# Fitting a nanobody to the strands and loops of an OB fold

Exposed strands offer a binder backbone hydrogen bonds and greasy side chains, while charged loops demand partners for any water they give up. This site, on an OB-fold nucleic acid binding domain-containing protein from Paracoccus, combined both problems: its strands displayed leucines and a tryptophan, and its loops mixed acids with arginines.

Target sequence: MLYCPLPGRRRHPLHAPADTGAGDWSGFEDELTSLDATITDLALSGRNPSLQVRARDGLNWTIELVSRDRMLSAGLTERLAAPGDAVSVTGRLSRNTSDTHIKALRLTIAGRAFELFPEELAEG

Starting nanobody: QVQLVESGGGLVQAGGSLRLSCAASGRTSDIEIMGWFRQAPGKEREIVGAINVKAGLMYYADSVRGRVTISRDYAQNTVYLQMNSLKPEDTAVYYCAAGDSSTRRFRRFFEMKDYWGQGTQVTVSS

Backbone model:
Amino acid sequence: MLYCPLPGRRRHPLHAPADTGAGDWSGFEDELTSLDATITDLALSGRNPSLQVRARDGLNWTIELVSRDRMLSAGLTERLAAPGDAVSVTGRLSRNTSDTHIKALRLTIAGRAFELFPEELAEG
Amino acid sequence: QVQLVESGGGLVQAGGSLRLSCAASGRTSDIEIMGWFRQAPGKEREIVGAINVKAGLMYYADSVRGRVTISRDYAQNTVYLQMNSLKPEDTAVYYCAAGDSSTRRFRRFFEMKDYWGQGTQVTVSS
Repeated sequence: MLYCPLPGRRRHPLHAPADTGAGDWSGFEDELTSLDATITDLALSGRNPSLQVRARDGLNWTIELVSRDRMLSAGLTERLAAPGDAVSVTGRLSRNTSDTHIKALRLTIAGRAFELFPEELAEG
Repeated sequence: QVQLVESGGGLVQAGGSLRLSCAASGRTSDIEIMGWFRQAPGKEREIVGAINVKAGLMYYADSVRGRVTISRDYAQNTVYLQMNSLKPEDTAVYYCAAGDSSTRRFRRFFEMKDYWGQGTQVTVSS
């Protein structure tokens, strides 16, 4: 087998934990999953931007977003989303089966697409 | 205890579209995931896409992502596979499959399927 695991290859100088948390996919399934839902709450400002959405089964799902800077770069602002809006989420599901939590790569709200991690999808 | 019946297969030219249907009957209340597999001549059966019929979560294989859509008619216990921009490589027998609550995650559905349909042929001519 020619695949070598990367030897303890260090990233460049250590970054703040917030950066690690924003791009950290550990704890999430590898498969991309999509969900159509309705926004029930938005928390787009602050340290941990998120949406709360209600799925067809009546359960609430937490949609983990990205840092404020990344959201602005993707064009996502509070003026473009409101409770009651339909949303389509594509992202990775939490590996914890009792946790209704998706870390989003892409959102579509009111027909507008927002790419939160374009670098993760560009190779496709 | 659960029966799955596929329909909608046929012959189509490349670039065309088809909609496959899978109707479930019998003891359907235990079904958690329904999905579609396909098998081309000389190849192993592969996942195409799946839906968690309770939560509405959807999965698509990379080879078809962007070209297919899975949807459900909750009143009829029917799952649809809408296929667009068909390619000759999509030629295969398409099978509907269903998993009960023990297959709550797509990863388990890929490996464990409780019920299978008989298959429907899709042929895409160049």

All structures and effects on binding described here were computed, and none was measured. Numbering runs sequentially along each chain, not by an antibody scheme. Mutations are always in the nanobody, and each mutant was compared with the current lead, initially the starting design.

## 1. Met58Gln/Arg105Gln/Arg107Asn

This combination was computed to be highly unfavorable. In the lead, Met58 in CDR2 made a backbone hydrogen bond with target Ser34. In CDR3, Arg105 lay against target Leu93 and Thr97 and bonded to the backbone of target Ser94, while Arg107 formed a salt bridge with target Glu29. The mutant could not be placed reliably, perhaps because short, neutral amides lack arginine's reach and charge.

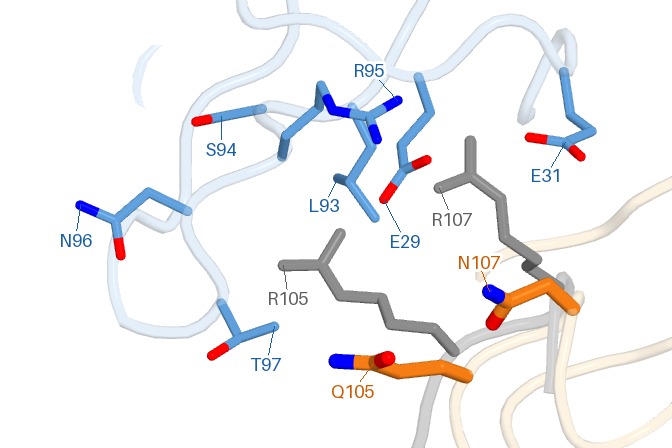
Arg105Gln and Arg107Asn overlaid on the lead's pose near target Glu29, Leu93 and Ser94, with old side chains gray, new ones orange and target residues blue. Only one of the repeated predictions is pictured each time, with dashes for its possible hydrogen bonds; the discussion ignores those that don't recur across predictions.

## 2. Phe106Asn/Arg107Tyr

Predicted binding was much weaker with Phe106Asn/Arg107Tyr. Phe106 in CDR3 had only grazed target Thr33, but tyrosine could not replace the salt bridge from Arg107 to target Glu29. Lost charge pairing was a plausible cause, though the mutant's position was too uncertain to tell.

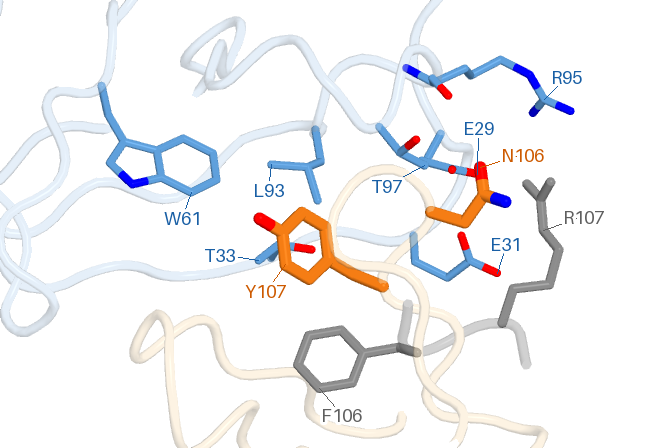
Phe106Asn and Arg107Tyr overlaid on the lead's pose, with target Glu29, Thr33 and Arg95.

## 3. Tyr59Arg/Phe106Pro

These mutations were computed to be very unfavorable, leaving no dependable binding mode. The ring of Tyr59 in CDR2 had rested against target Glu31. Arginine might seem a natural partner for that acid, but it gave up the ring, and proline may have distorted CDR3 at the same time.

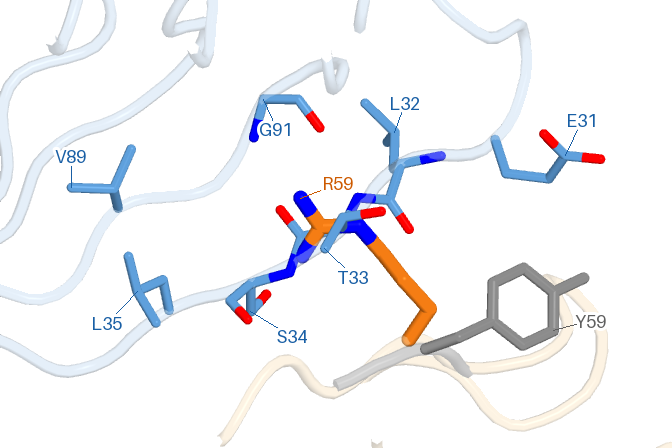
Tyr59Arg overlaid on the lead's pose beside target Glu31 and Leu32.

## 4. Ala55Asn/Arg107Asn

Ala55Asn/Arg107Asn weakened predicted binding. In CDR2, Asn55 settled against target Trp61, which alanine had only brushed, but Asn107 lost the salt bridge to target Glu29. The nanobody's contact with target Thr33 also passed from Leu57 to Phe106. The added packing apparently did not repay these losses.

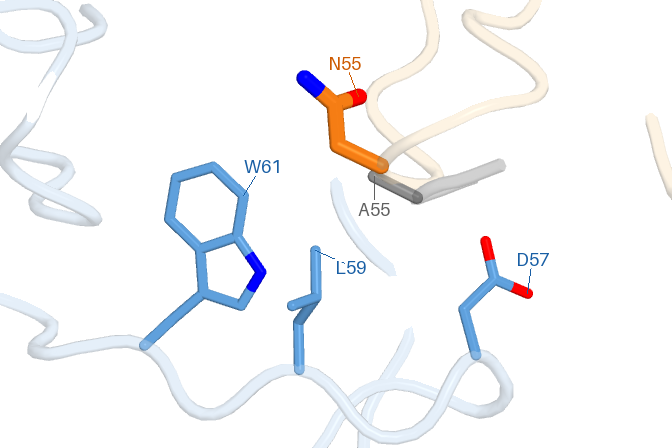
Ala55Asn with target Asp57, Leu59 and Trp61.

## 5. Gly56Ser/Tyr59Trp

This pair was computed to be unfavorable. Ser56 in CDR2 skimmed more of the target than glycine had, and Trp59 kept the contact with target Glu31. The losses lay in CDR3: Arg105 let go of target Ser94 and Thr97, and Arg107 of target Glu29. Extra bulk in one loop may have shifted the other.

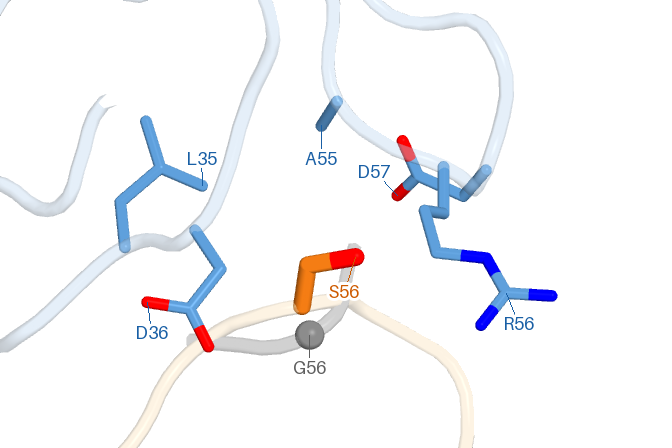
Gly56Ser with target Leu35, Asp36 and Arg56.

## 6. Leu57Gln/Phe106Lys

Predicted binding became far weaker with Leu57Gln/Phe106Lys, and no reliable complex emerged. Leu57 in CDR2 had nestled among target Thr33, Leu35, Trp61 and Leu93. A polar amide would shed water there with little compensation, although replacing the Phe106 ring with a charge may also have hurt.

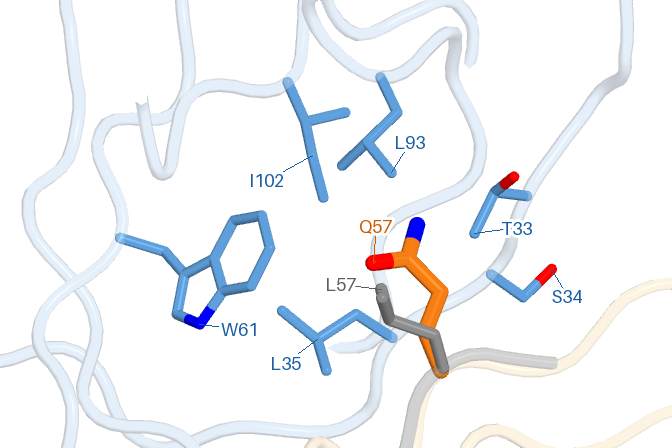
Leu57Gln overlaid on the lead's pose among target Thr33, Leu35, Trp61 and Leu93.

## 7. Tyr59Asn/Arg105Tyr

The computed effect of this pair was strongly unfavorable. Asn59 offered less surface to target Glu31, and a rigid Tyr105 seemed unlikely to reproduce arginine's bond to the target Ser94 backbone. The new contacts could not be established.

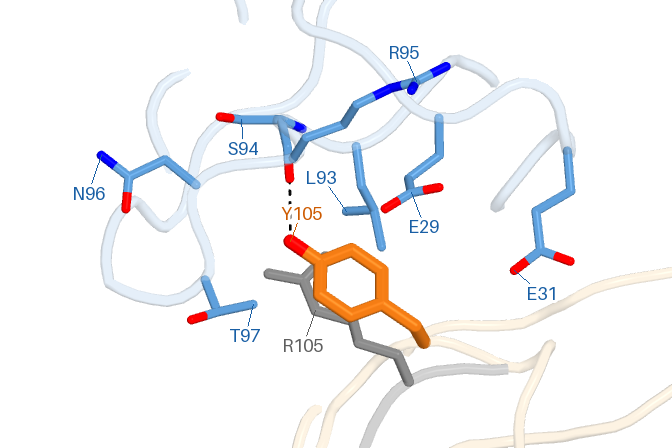
Arg105Tyr with target Leu93, Ser94 and Thr97.

## 8. Tyr59Pro/Phe106Gly/Phe110Met

This triple mutant had much weaker predicted binding and no trustworthy placement. It removed the Tyr59 ring from target Glu31, along with CDR3 rings that lightly touched target Thr33 and Glu31. Proline and glycine could also have disturbed the backbone.

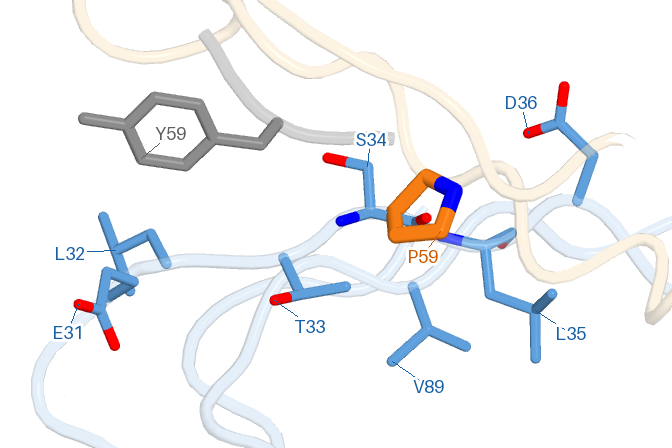
Tyr59Pro overlaid on the lead's pose near target Glu31, Leu32 and Thr33.

## 9. Met58Glu/Phe106Leu

Met58Glu/Phe106Leu was computed to be very unfavorable, with an uncertain binding mode. Glutamate could in principle keep methionine's backbone bond to target Ser34, but it brought negative charge near target Asp36. Even the mild change at nanobody position 106 could not be excluded as a cause.

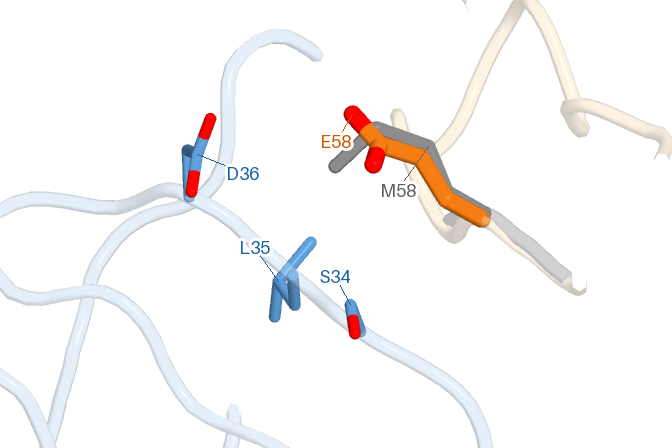
Met58Glu overlaid on the lead's pose beside target Ser34, Leu35 and Asp36.

## 10. Leu57Arg/Arg107Lys/Phe110Gln

Predicted binding was far weaker for this mutant, which found no convincing position. Lys107 retained the charge that had paired with target Glu29, and Phe110 had been only a marginal contact. The likeliest problem was Arg57, a charge aimed at the hydrophobic patch around target Trp61.

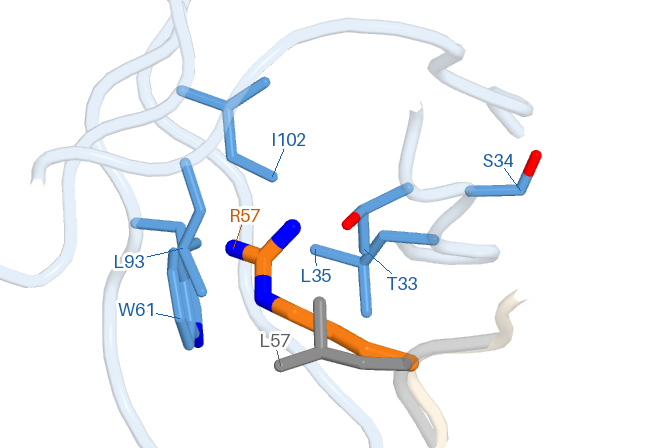
Leu57Arg overlaid on the lead's pose among target Leu35, Trp61 and Leu93.

## 11. Gly56Glu/Tyr59Ile/Phe106Arg

These changes were computed to be highly unfavorable. Charged side chains replaced residues in light contact with the target's strands, and isoleucine replaced the flat ring against target Glu31. Without a reliable complex, their effects could not be separated.

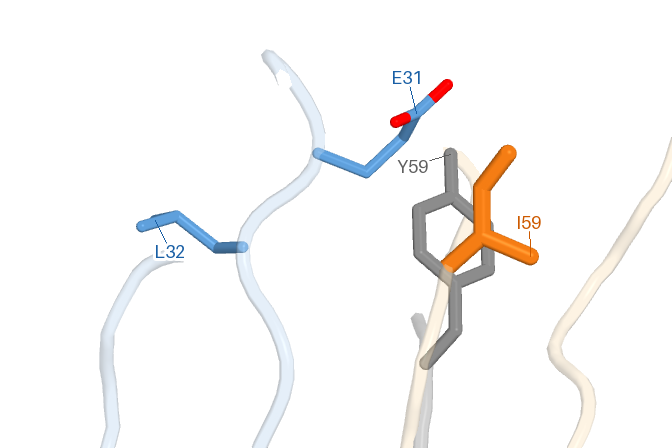
Tyr59Ile overlaid on the lead's pose beside target Glu31 and Leu32.

## 12. Met58His/Tyr59Asn

Met58His/Tyr59Asn left predicted binding much weaker and the placement uncertain. Both changes put polar groups where CDR2 had lain against target Ser34 and Glu31, possibly loosening that stretch.

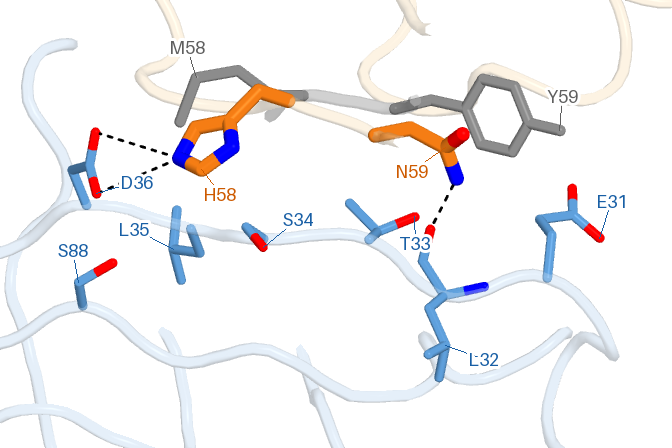
Met58His and Tyr59Asn with target Glu31, Leu32, Thr33 and Ser34.

## 13. Gly56Arg/Arg107Ser

This mutant was computed to be very unfavorable and could not be positioned with confidence. Arginine may have crowded the spot where glycine skirted target Ser34 and Leu35, while serine could not maintain the salt bridge to target Glu29.

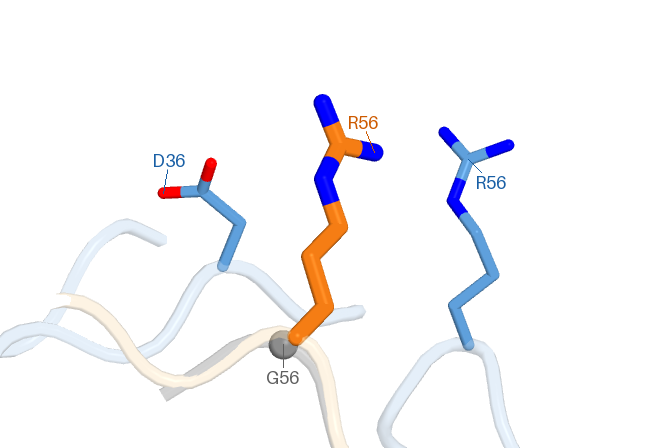
Gly56Arg with target Asp36 and Arg56.

## 14. Arg104Asn/Arg108Tyr

Predicted binding was stronger with Arg104Asn/Arg108Tyr, which became the current lead. Neither of these CDR3 arginines had held a steady target contact. Asn104 just reached target Thr97, and Tyr108 made no lasting contact, so direct interactions explained little. Thinning the loop's crowded positive charge may have helped it settle.

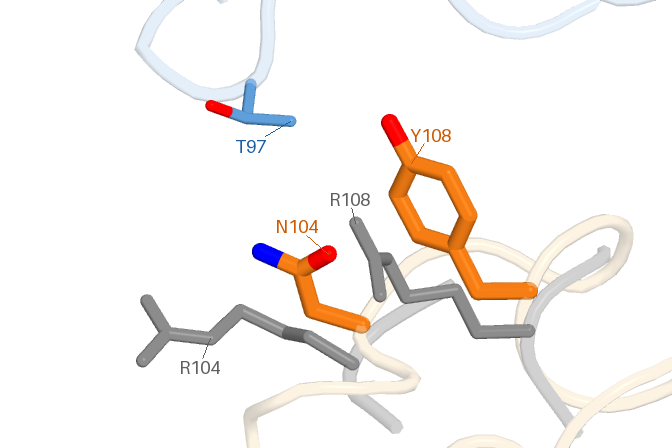
Arg104Asn and Arg108Tyr with target Thr97.

## 15. Met58Ile/Gly99Ser/Asp100Val

Added to the new lead, this trio was computed to be favorable and was carried forward. Ile58 lost methionine's packing against target Ser34 but kept the backbone bond, consistent with isoleucine's preference for extended strands. Positions 99 and 100 in CDR3 made no steady contact before or after. However, Asn104 now lay against target Trp61, and Arg105 gained a bond to the backbone of target Asp99, suggesting a better-seated loop. No single mutation could be credited.

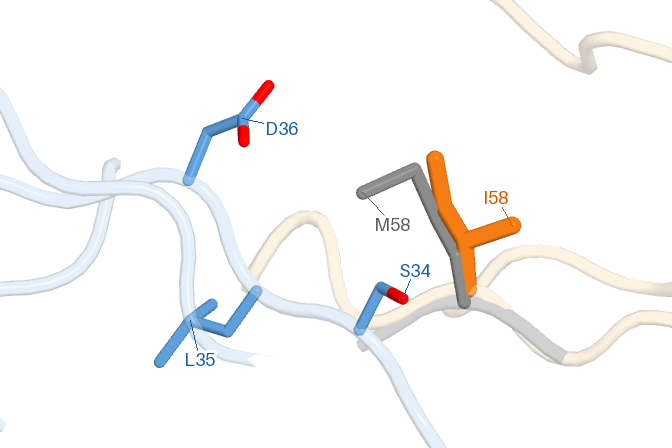
Met58Ile with target Ser34, Leu35 and Asp36.

## 16. Ile58Asn/Arg105His

Predicted binding turned far weaker with Ile58Asn/Arg105His, and the binding mode became uncertain. In the current lead, Arg105 formed a salt bridge with target Glu29 and bonded to the backbones of target Ser94, Asn96 and Asp99. Short, mostly neutral histidine could hardly span that network, and Asn58 may have supported the pairing with target Ser34 less well.

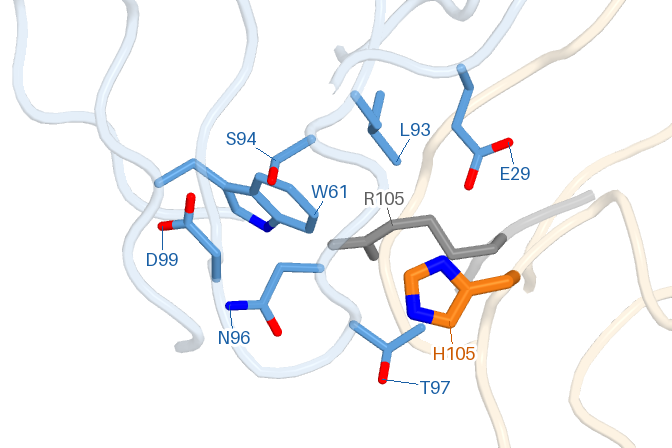
Arg105His overlaid on the lead's pose among target Glu29, Ser94, Asn96 and Asp99.

## 17. Ile33Thr/Ser102Arg

This pair was computed to be favorable and joined the current lead. Neither position 33 in CDR1 nor position 102 in CDR3 touched the target steadily, before or after, so contacts did not explain the gain. Because it added an arginine, it also cautioned against assuming that less positive charge always helped.

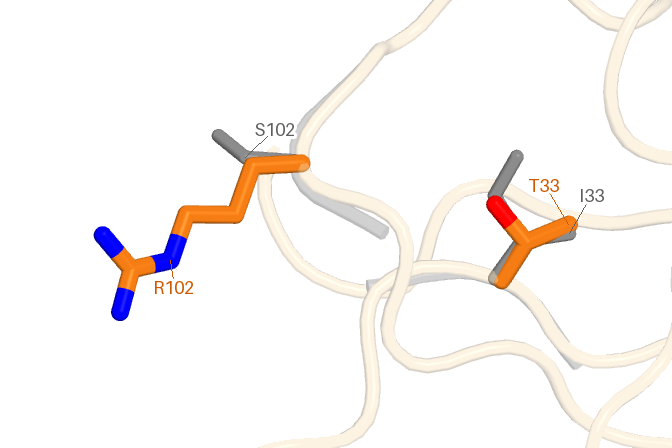
Ile33Thr and Ser102Arg, with no target residue close enough to be drawn.

## 18. Ala55Asn/Tyr108Gln

Ala55Asn/Tyr108Gln made predicted binding much weaker. Asn55 gained a hydrogen bond involving backbone with target Asp57, and Ile58 closed against target Ser34. But Gln108 lost tyrosine's light touch on target Thr97, Asn104 left target Trp61, and Arg105 released target Asn96 and Thr97. Gains in CDR2 seemed to come at CDR3's expense.

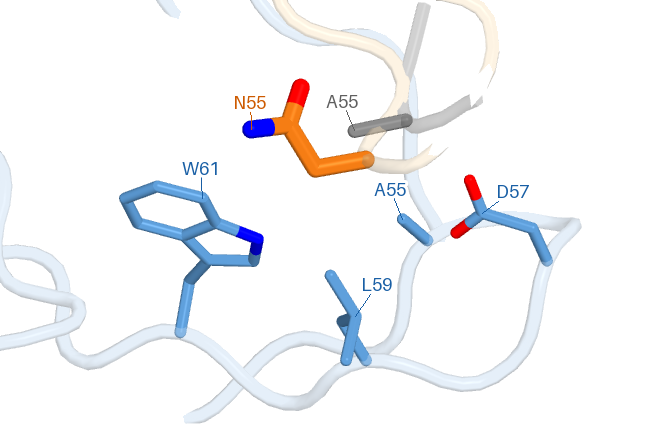
Ala55Asn with target Ala55, Asp57, Leu59 and Trp61.

## The resulting design

The best design was mutant 17, carrying Ile33Thr/Met58Ile/Gly99Ser/Asp100Val/Ser102Arg/Arg104Asn/Arg108Tyr. Its predicted binding was far stronger than the starting design's, and its interface was modelled with confidence.

Final nanobody: QVQLVESGGGLVQAGGSLRLSCAASGRTSDIETMGWFRQAPGKEREIVGAINVKAGLIYYADSVRGRVTISRDYAQNTVYLQMNSLKPEDTAVYYCAASVSRTNRFRYFFEMKDYWGQGTQVTVSS

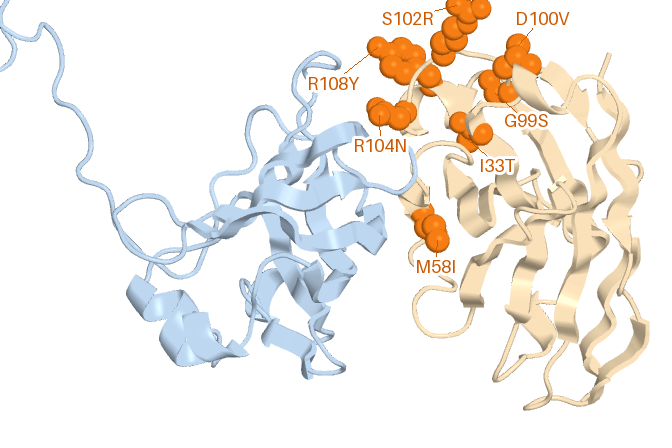
The final complex, with the target pale blue, the nanobody pale orange and side chains that differ from the start as orange spheres.

## What the predictions favored

In CDR2, the predictions favored hydrophobic Leu57 in the patch of target Thr33, Leu35, Trp61 and Leu93, a nonpolar residue at 58 pairing backbones with target Ser34, and Tyr59 against target Glu31. In CDR3, they favored long, positive Arg105 and Arg107 at target Glu29, with Arg105 also bonding to the target's loop backbone, and Asn104 against target Trp61. The rings of nanobody Phe106 and Phe110 covered target Glu31, while framework Arg65 and Tyr74 rested on target Leu32 and Arg56, respectively.

The predictions disfavored mutants that enlarged nanobody positions 55 or 56, put polar groups at 57 or 58, or replaced Tyr59, Arg105, Phe106 or Arg107. Since mutations always came in combination, these preferences are inferences. Computed gains came from preserving the main anchors and changing mostly residues that had no steady target contact.